User: The target is the RNA polymerase sigma factor SigS from Flavobacteriaceae.

Target sequence: MYSINNPLKLKANKTYRLTTKEYKVLFDTHHVSLCLFCNRYLNDIEMARDVVQEIFIKVWNQKTVFKSQNTVKSYLYTAVKNRALDVLKSKRYKSKCDLSVEAIQSMETDSFFSTELVLQETARLVDHAVDTLPLRCKKIIKLSLLGYKNGEIANELEITLNTVKAQKKIAYRKLRFQLREHIALVAHIFLP

Starting minibinder: SDDEELERAERSFRAVLERKRERLERAEENGDDSVEEIREEIEDVEVVILLFFSRIFRRRKRNS

Predicted structure:
């Protein structure tokens, strides 16, 4: 794995092209965040991964020229957003999807470049998955999400500490299975 | 602040995952029977990370 201490060297020139090493650093740095960003539009993580991969392949094949590292990031997010919107417009056209022209137009003007939106998407997916848990698992996880420690959960639900721990293990196994694709993406963001 | 709490949590989670991934690498090289247990520990930490950041996001929304 390339060191994150060596940022991309982009020349402020007419024809700077990414080296293989710079391309790999770019991918490792942005891939997961771009997938989560793309998924905000598509609500389909496999399609989001395909879109992001398509953009990276295009950058490599076309030897896209960049002025700076900030220009690279802006280019990638814009390209992914535009491609995601194209996918939505095609899906809407062929499949009568639920999104209106006005909703898609609003998405086109929306600016997204922050960790906040990644966290928002993560919270949405976690909420959905938690809602599918068996009742006791769900109650325990919801209290944990409110900041309750295991002992406090045991007291609140009038169960033993060992029962809380066992139910958390069951809940984690179920959540891991449901969120497996997203877990890989989010863990990559926080441990590059 | 919330930003400082997030940074501390990120450092702590990164340290925990890094140590467990090093243990996993050594266990795989040595053919240790504990390989699968270590993998499960890593996956559990990853779930805890998701739950933590989901909680922080919800708290920020209530306060904003």
């Amino acid at each position: 794995m390339y060191s994150i201490n060596n940022p991309l060297k982009l020349k402020a020139n007419k024809t700077y092209r990414l080296t293989t090493k710079e391309y790999k650093v770019l991918f490792d740095t942005h891939h997961v965040s771009l997938c989560l960003f793309c998924n905000r539009y598509l609500n389909d993580i496999e399609m989001a991964r395909d879109v992001v991969q398509e953009i990276f392949i295009k950058v490599w094949n076309q030897k896209t020229v960049f002025k700076s590292q900030n220009t690279v990031k802006s280019y990638l997010y814009t390209a992914v957003k535009n491609r995601a919107l194209d996918v939505l417009k095609s899906k809407r056209y062929k499949s009568k999807c639920d999104l209106s022209v006005e909703a898609i137009q609003s998405m086109e003007t929306d600016s997204f470049f922050s960790t906040e939106l990644v966290l928002q998407e993560t919270a949405r997916l976690v909420d959905h998955a938690v809602d599918t848990l068996p009742l006791r698992c769900k109650k325990i996880i919801k209290l944990s999400l409110l900041g309750y420690k295991n002992g406090e959960i045991a007291n609140e639900l009038e169960i033993t500490l060992n029962t809380v721990k066992a139910q958390k293990k069951i809940a984690y196994r179920k959540l891991r299975f449901q969120l497996r694709e997203h877990i890989a993406l989010v863990a990559h963001i926080f441990l590059p | 602040s919330d930003d400082e709490e997030l940074e501390r949590a990120e450092r702590s989670f990164r340290a925990v995952l890094e140590r467990k991934r090093e243990r996993l690498e050594r266990a795989e090289e040595n053919g240790d029977d504990s390989v699968e247990e270590i993998r499960e520990e890593i996956e559990d930490v990853e779930v805890v990370i998701l739950l933590f950041f989901s909680r922080i996001f919800r708290r920020r929304k209530r306060n904003s």

Advisor: All structures and outcomes here are computed, not measured, with each swap's effect inferred from how a model rates the predicted interface.

User: What does E18Q do in the binder's first helix?

Advisor: The starting binder has no reliable placement on the target, so E18 has no known partner. The design comes out level in the prediction, and Q18 finds no consistent contact. The start remains the working design.

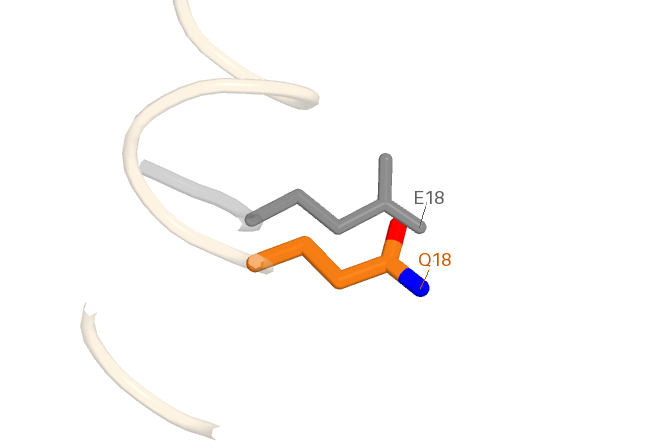
E18Q, with no target residue near enough to draw; close-ups show old side chains in gray, new ones in orange and target residues in blue. Throughout, dashed lines are the polar contacts of just the one model drawn; some don't hold up in repeat predictions, and the text doesn't count them.

User: What about R21A/L50F, one swap in each helix?

Advisor: Neither original residue has contacts that can be trusted. The pair comes out behind in the prediction and is dropped. The binder's placement stays uncertain, and the loss can't be assigned to either swap.

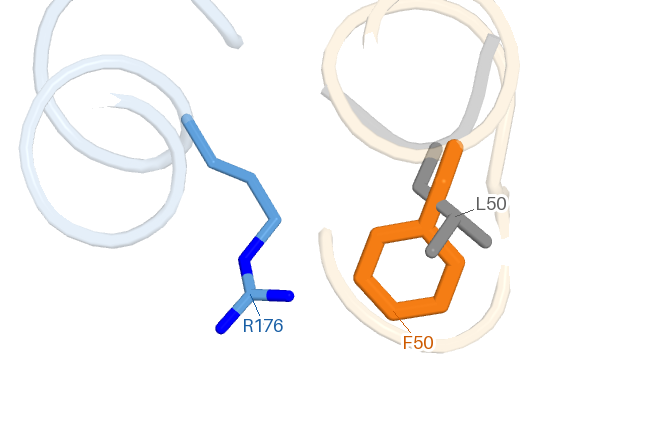
L50F near target R176, with the old binder laid onto the new pose.

User: And L51E/R55Q, both in the second helix?

Advisor: L51 and R55 also lack established partners. This design is inferior to the start by the score. It trades away a hydrophobic side chain and a positive charge, but without a dependable pose it is unclear which matters.

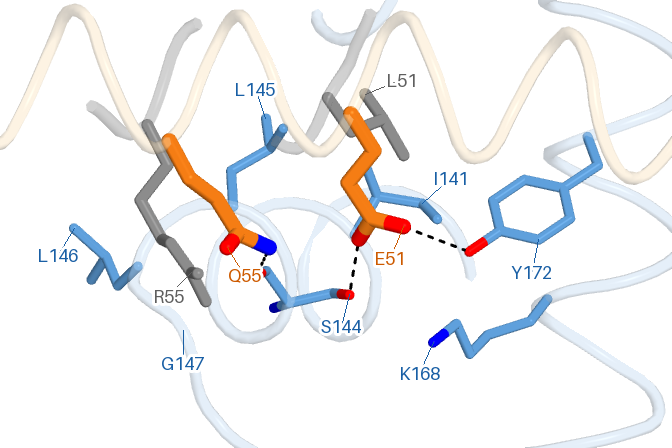
L51E/R55Q with target residues including I141, L145 and Y172.

User: How does R21V/D44M fare?

Advisor: R21 and D44, on separate helices, have no defined contacts. The prediction is about unchanged, so the start stays. Replacing these charges with hydrophobic side chains doesn't settle the binder onto the target.

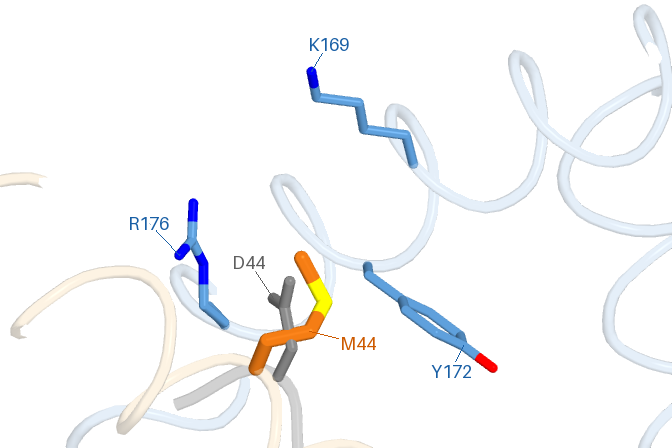
D44M with target K169, Y172 and R176.

User: What happens with E40G?

Advisor: E40 sits in the second helix, its partners unknown. The swap is predicted to diminish binding and is discarded. The pose remains unresolved, though glycine's tendency to destabilize helices may contribute.

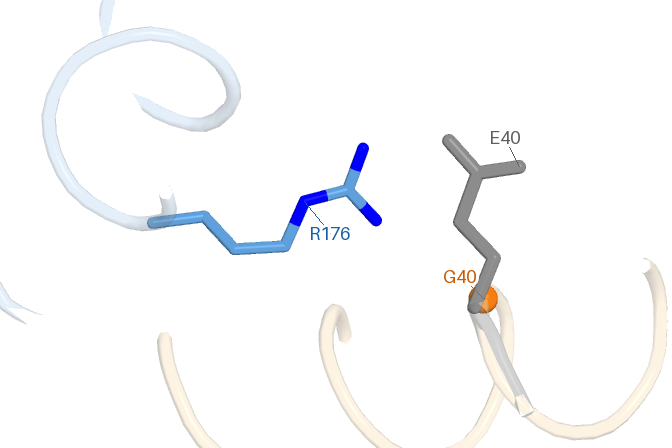
E40G near target R176, with the old binder laid onto the new pose.

User: And F57L, farther along that helix?

Advisor: What F57 touches is uncertain at this stage. The design falls behind the start in the prediction. Leucine is smaller and lacks the aromatic ring, but there are no trustworthy contacts to explain the drop.

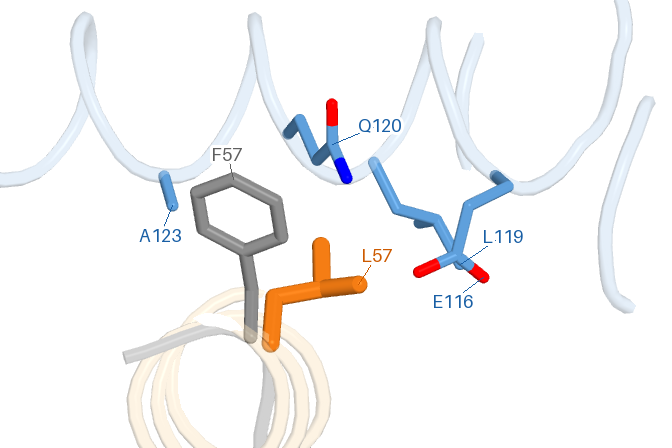
F57L with target E116, L119, Q120 and A123.

User: What does R55I do?

Advisor: R55 still has no assigned partner. By the score, the result is inferior, and arginine stays. No firm pose emerges, though isoleucine's branching near the backbone might suit this helix less well.

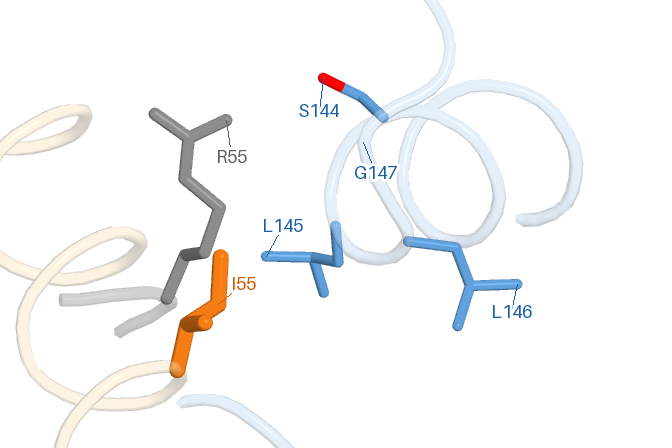
R55I with target S144, L145, L146 and G147.

User: How about L50I?

Advisor: L50, in the second helix, has no dependable contacts. This design ties with the start in the prediction and isn't adopted. The swap preserves size and hydrophobicity, and the placement is still unsettled.

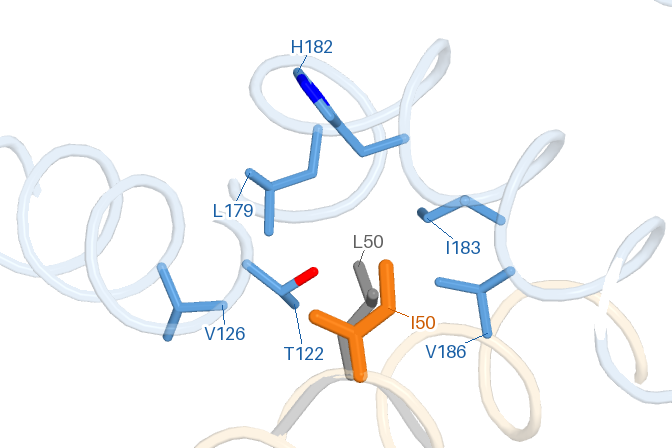
L50I with target residues including T122, L179, H182 and V186.

User: And L50Q at the same position?

Advisor: It replaces the same unplaced leucine with a polar amide. The design comes out behind in the prediction, so the start is still the working design. Glutamine is less favorable in helices than leucine, but no reliable interface shows the cause.

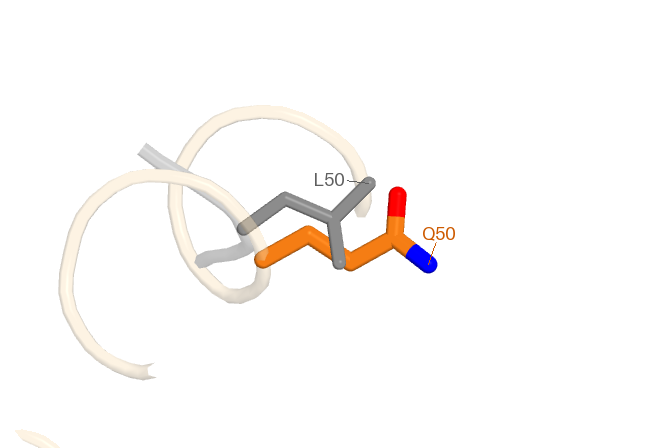
L50Q, with the old binder laid onto the new pose and no target residue close enough to draw.

User: What about E7A/E46L?

Advisor: These glutamates, one per helix, have no known partners. The pair is predicted to boost binding and becomes the working design. The binder now has a defined pose, with L46 nestled against target I183, V186 and A187, while A7 makes no consistent contact.

Leucine plausibly suits that hydrophobic patch, where burying a charged glutamate would be costly. Neither swap is tested alone, however, so the gain belongs to the pair.

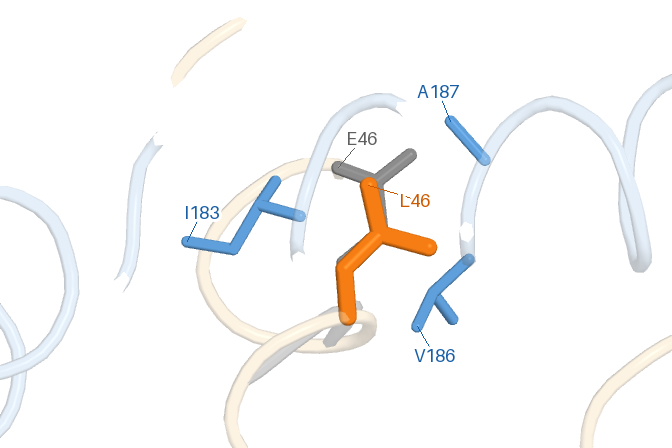
E46L with target I183, V186 and A187, the old binder laid onto the new pose.

User: On that background, what does F53Y/F57V do?

Advisor: In the second helix, F53 rests against target L119 and F190, and F57 against E116, L119 and Q120. The score is much the same, so both phenylalanines stay. Y53 meets target V32 and L119, while V57 meets L119, Q120 and A123. Both still cover L119, which may be why the pair is tolerated.

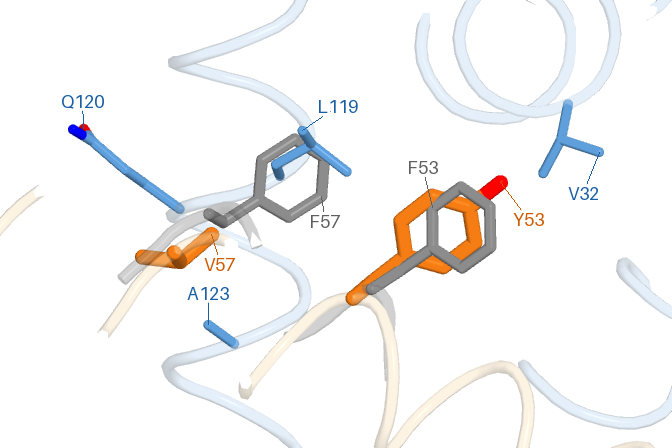
F53Y/F57V with target V32, L119, Q120 and A123, the old binder laid onto the new pose.

User: And V48D?

Advisor: V48, in the second helix, lies against target Y172. This design comes out far ahead in the prediction and takes over as the working design. D48 keeps that contact and adds a hydrogen bond to Y172. Binder L51 also gains target V126 and Y172, and binder L6 reaches target S114, while binder F53 loses target F190.

Aspartate can accept a hydrogen bond from a tyrosine hydroxyl, which valine's side chain cannot. That bond probably helps seat the helix, and here a single swap accounts for the gain.

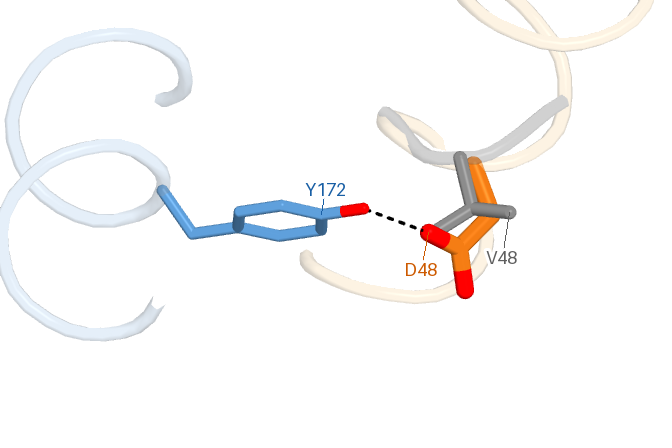
V48D with target Y172.

User: What happens with E40L/R55T?

Advisor: Binder E40 now contacts target R176, and binder R55 lies on target L145. The design is roughly even with the working design by the score and isn't kept. L40 still touches R176, but the short T55 only grazes L145.

The pose shifts as well. Binder L50 gains target I183, while binder L6 and L51 lose the contacts they just acquired. These changes may partly offset one another.

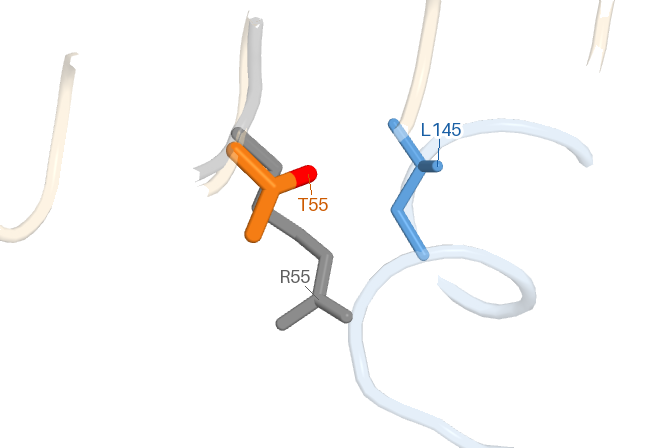
R55T with target L145, the old binder laid onto the new pose.

User: How does E10N/L50H fare?

Advisor: E10, in the first helix, touches target S111 and F190 and hydrogen-bonds to S111 and the backbone of F112. L50 sits against target T122, L179 and V186. The pair is superior by the score and is carried forward.

H50 keeps leucine's partners, adds target H182 and I183, and hydrogen-bonds to H182. N10 bonds instead to the backbone of target D28, and binder D3 and L6 settle against target T29. Some contacts disappear: binder L6 with target S114, I49 with V186, and L51 with V126.

Histidine may fit because its ring can both pack and hydrogen-bond. Polarity alone seems insufficient, given L50Q, though that swap was made in the unsettled starting binder. The first helix's new contacts could matter just as much, so neither swap gets sole credit.

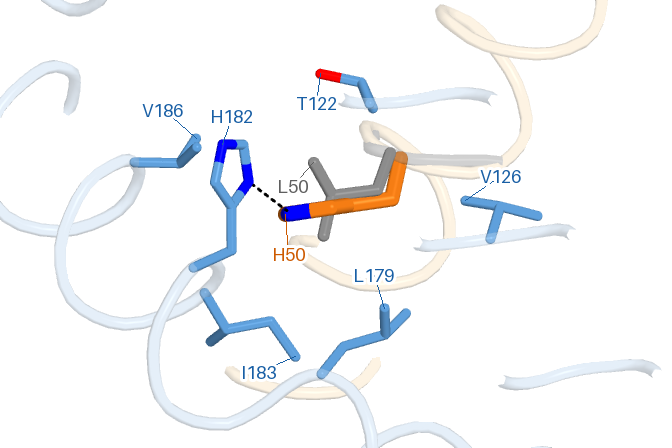
L50H with target T122, V126, L179, H182, I183 and V186, the old binder laid onto the new pose.

User: What does E18Q do in this working design?

Advisor: E18 now just brushes target L191. Predicted binding hardly changes, and glutamate stays. Q18 only skims target F190 and L191, while binder I49 regains target V186 and binder E40 loses its packing against target R176. Position 18 seems too peripheral for its charge to matter much.

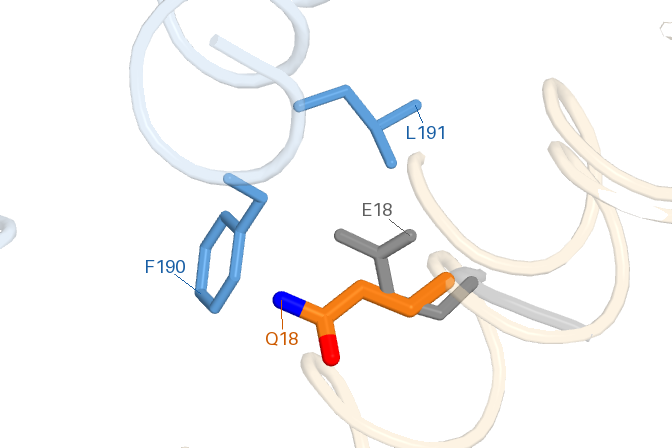
E18Q with target F190 and L191.

User: And I49T?

Advisor: I49, in the second helix, leans on target F190. The design draws level in the prediction and isn't adopted. The smaller T49 makes only glancing contact with target V186 and F190, which suggests that close packing here contributes little.

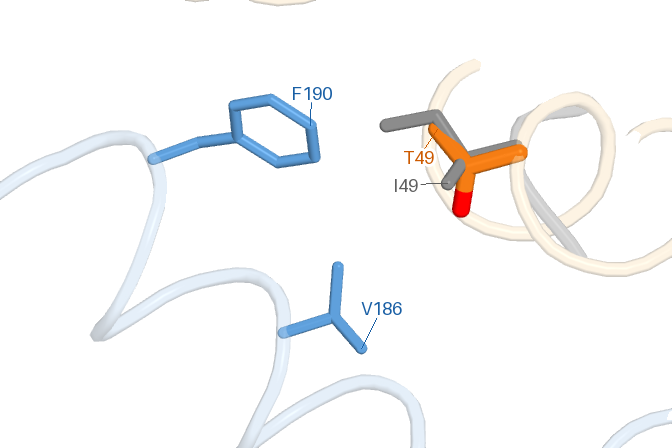
I49T with target V186 and F190.

User: Which design is best overall?

Advisor: The one carrying E7A/E10N/E46L/V48D/L50H. It comes out far ahead of the start in the prediction, with a confidently modelled interface.

Final sequence: SDDEELARANRSFRAVLERKRERLERAEENGDDSVEEIREEIEDVLVDIHLFFSRIFRRRKRNS

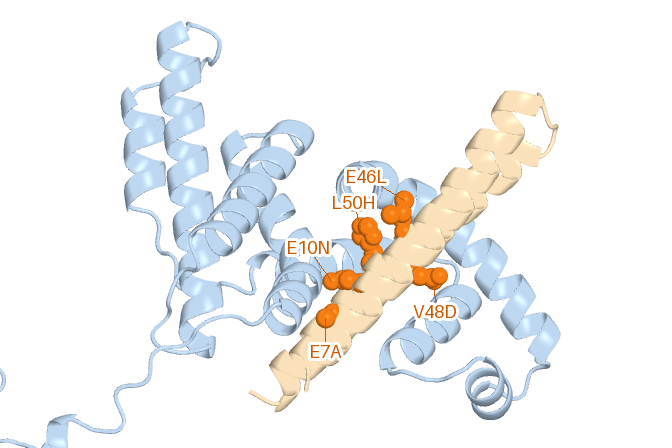
The final complex, with the target in pale blue, the binder in pale orange and side chains that differ from the start as orange spheres.

User: What does this target want from a binder?

Advisor: The predictions favor a second helix that combines hydrophobic packing with well-placed hydrogen bonds. The clearest preference is aspartate at binder position 48, bonding to target Y172. They also favor leucine at 46 against target I183, V186 and A187, and histidine at 50 beside target H182, though each arrives with a partner swap, E7A and E10N respectively.

Around these, binder V47 and L51 pack against target Y172, and binder F53 and F57 cover target L119. Charges pair up nearby in the model: binder E40, E43 and D44 with target R176, R58 with target D127, and R60 with target E116.

The first helix adds further support. Binder A7 fits against target V25, D28 and T29, while N10, R11 and R14 make polar contacts with target D28. Binder F13 and L17 lie on target F190. Positions 18 and 49 tolerate the swaps tried.

The predictions argue against returning to valine at 48 or to the glutamate pair at 7 and 46. They also disfavor E40G, L50Q, R55I, F57L, R21A/L50F and L51E/R55Q, but those warnings come from a binder with no reliable pose and may not carry over to the final interface.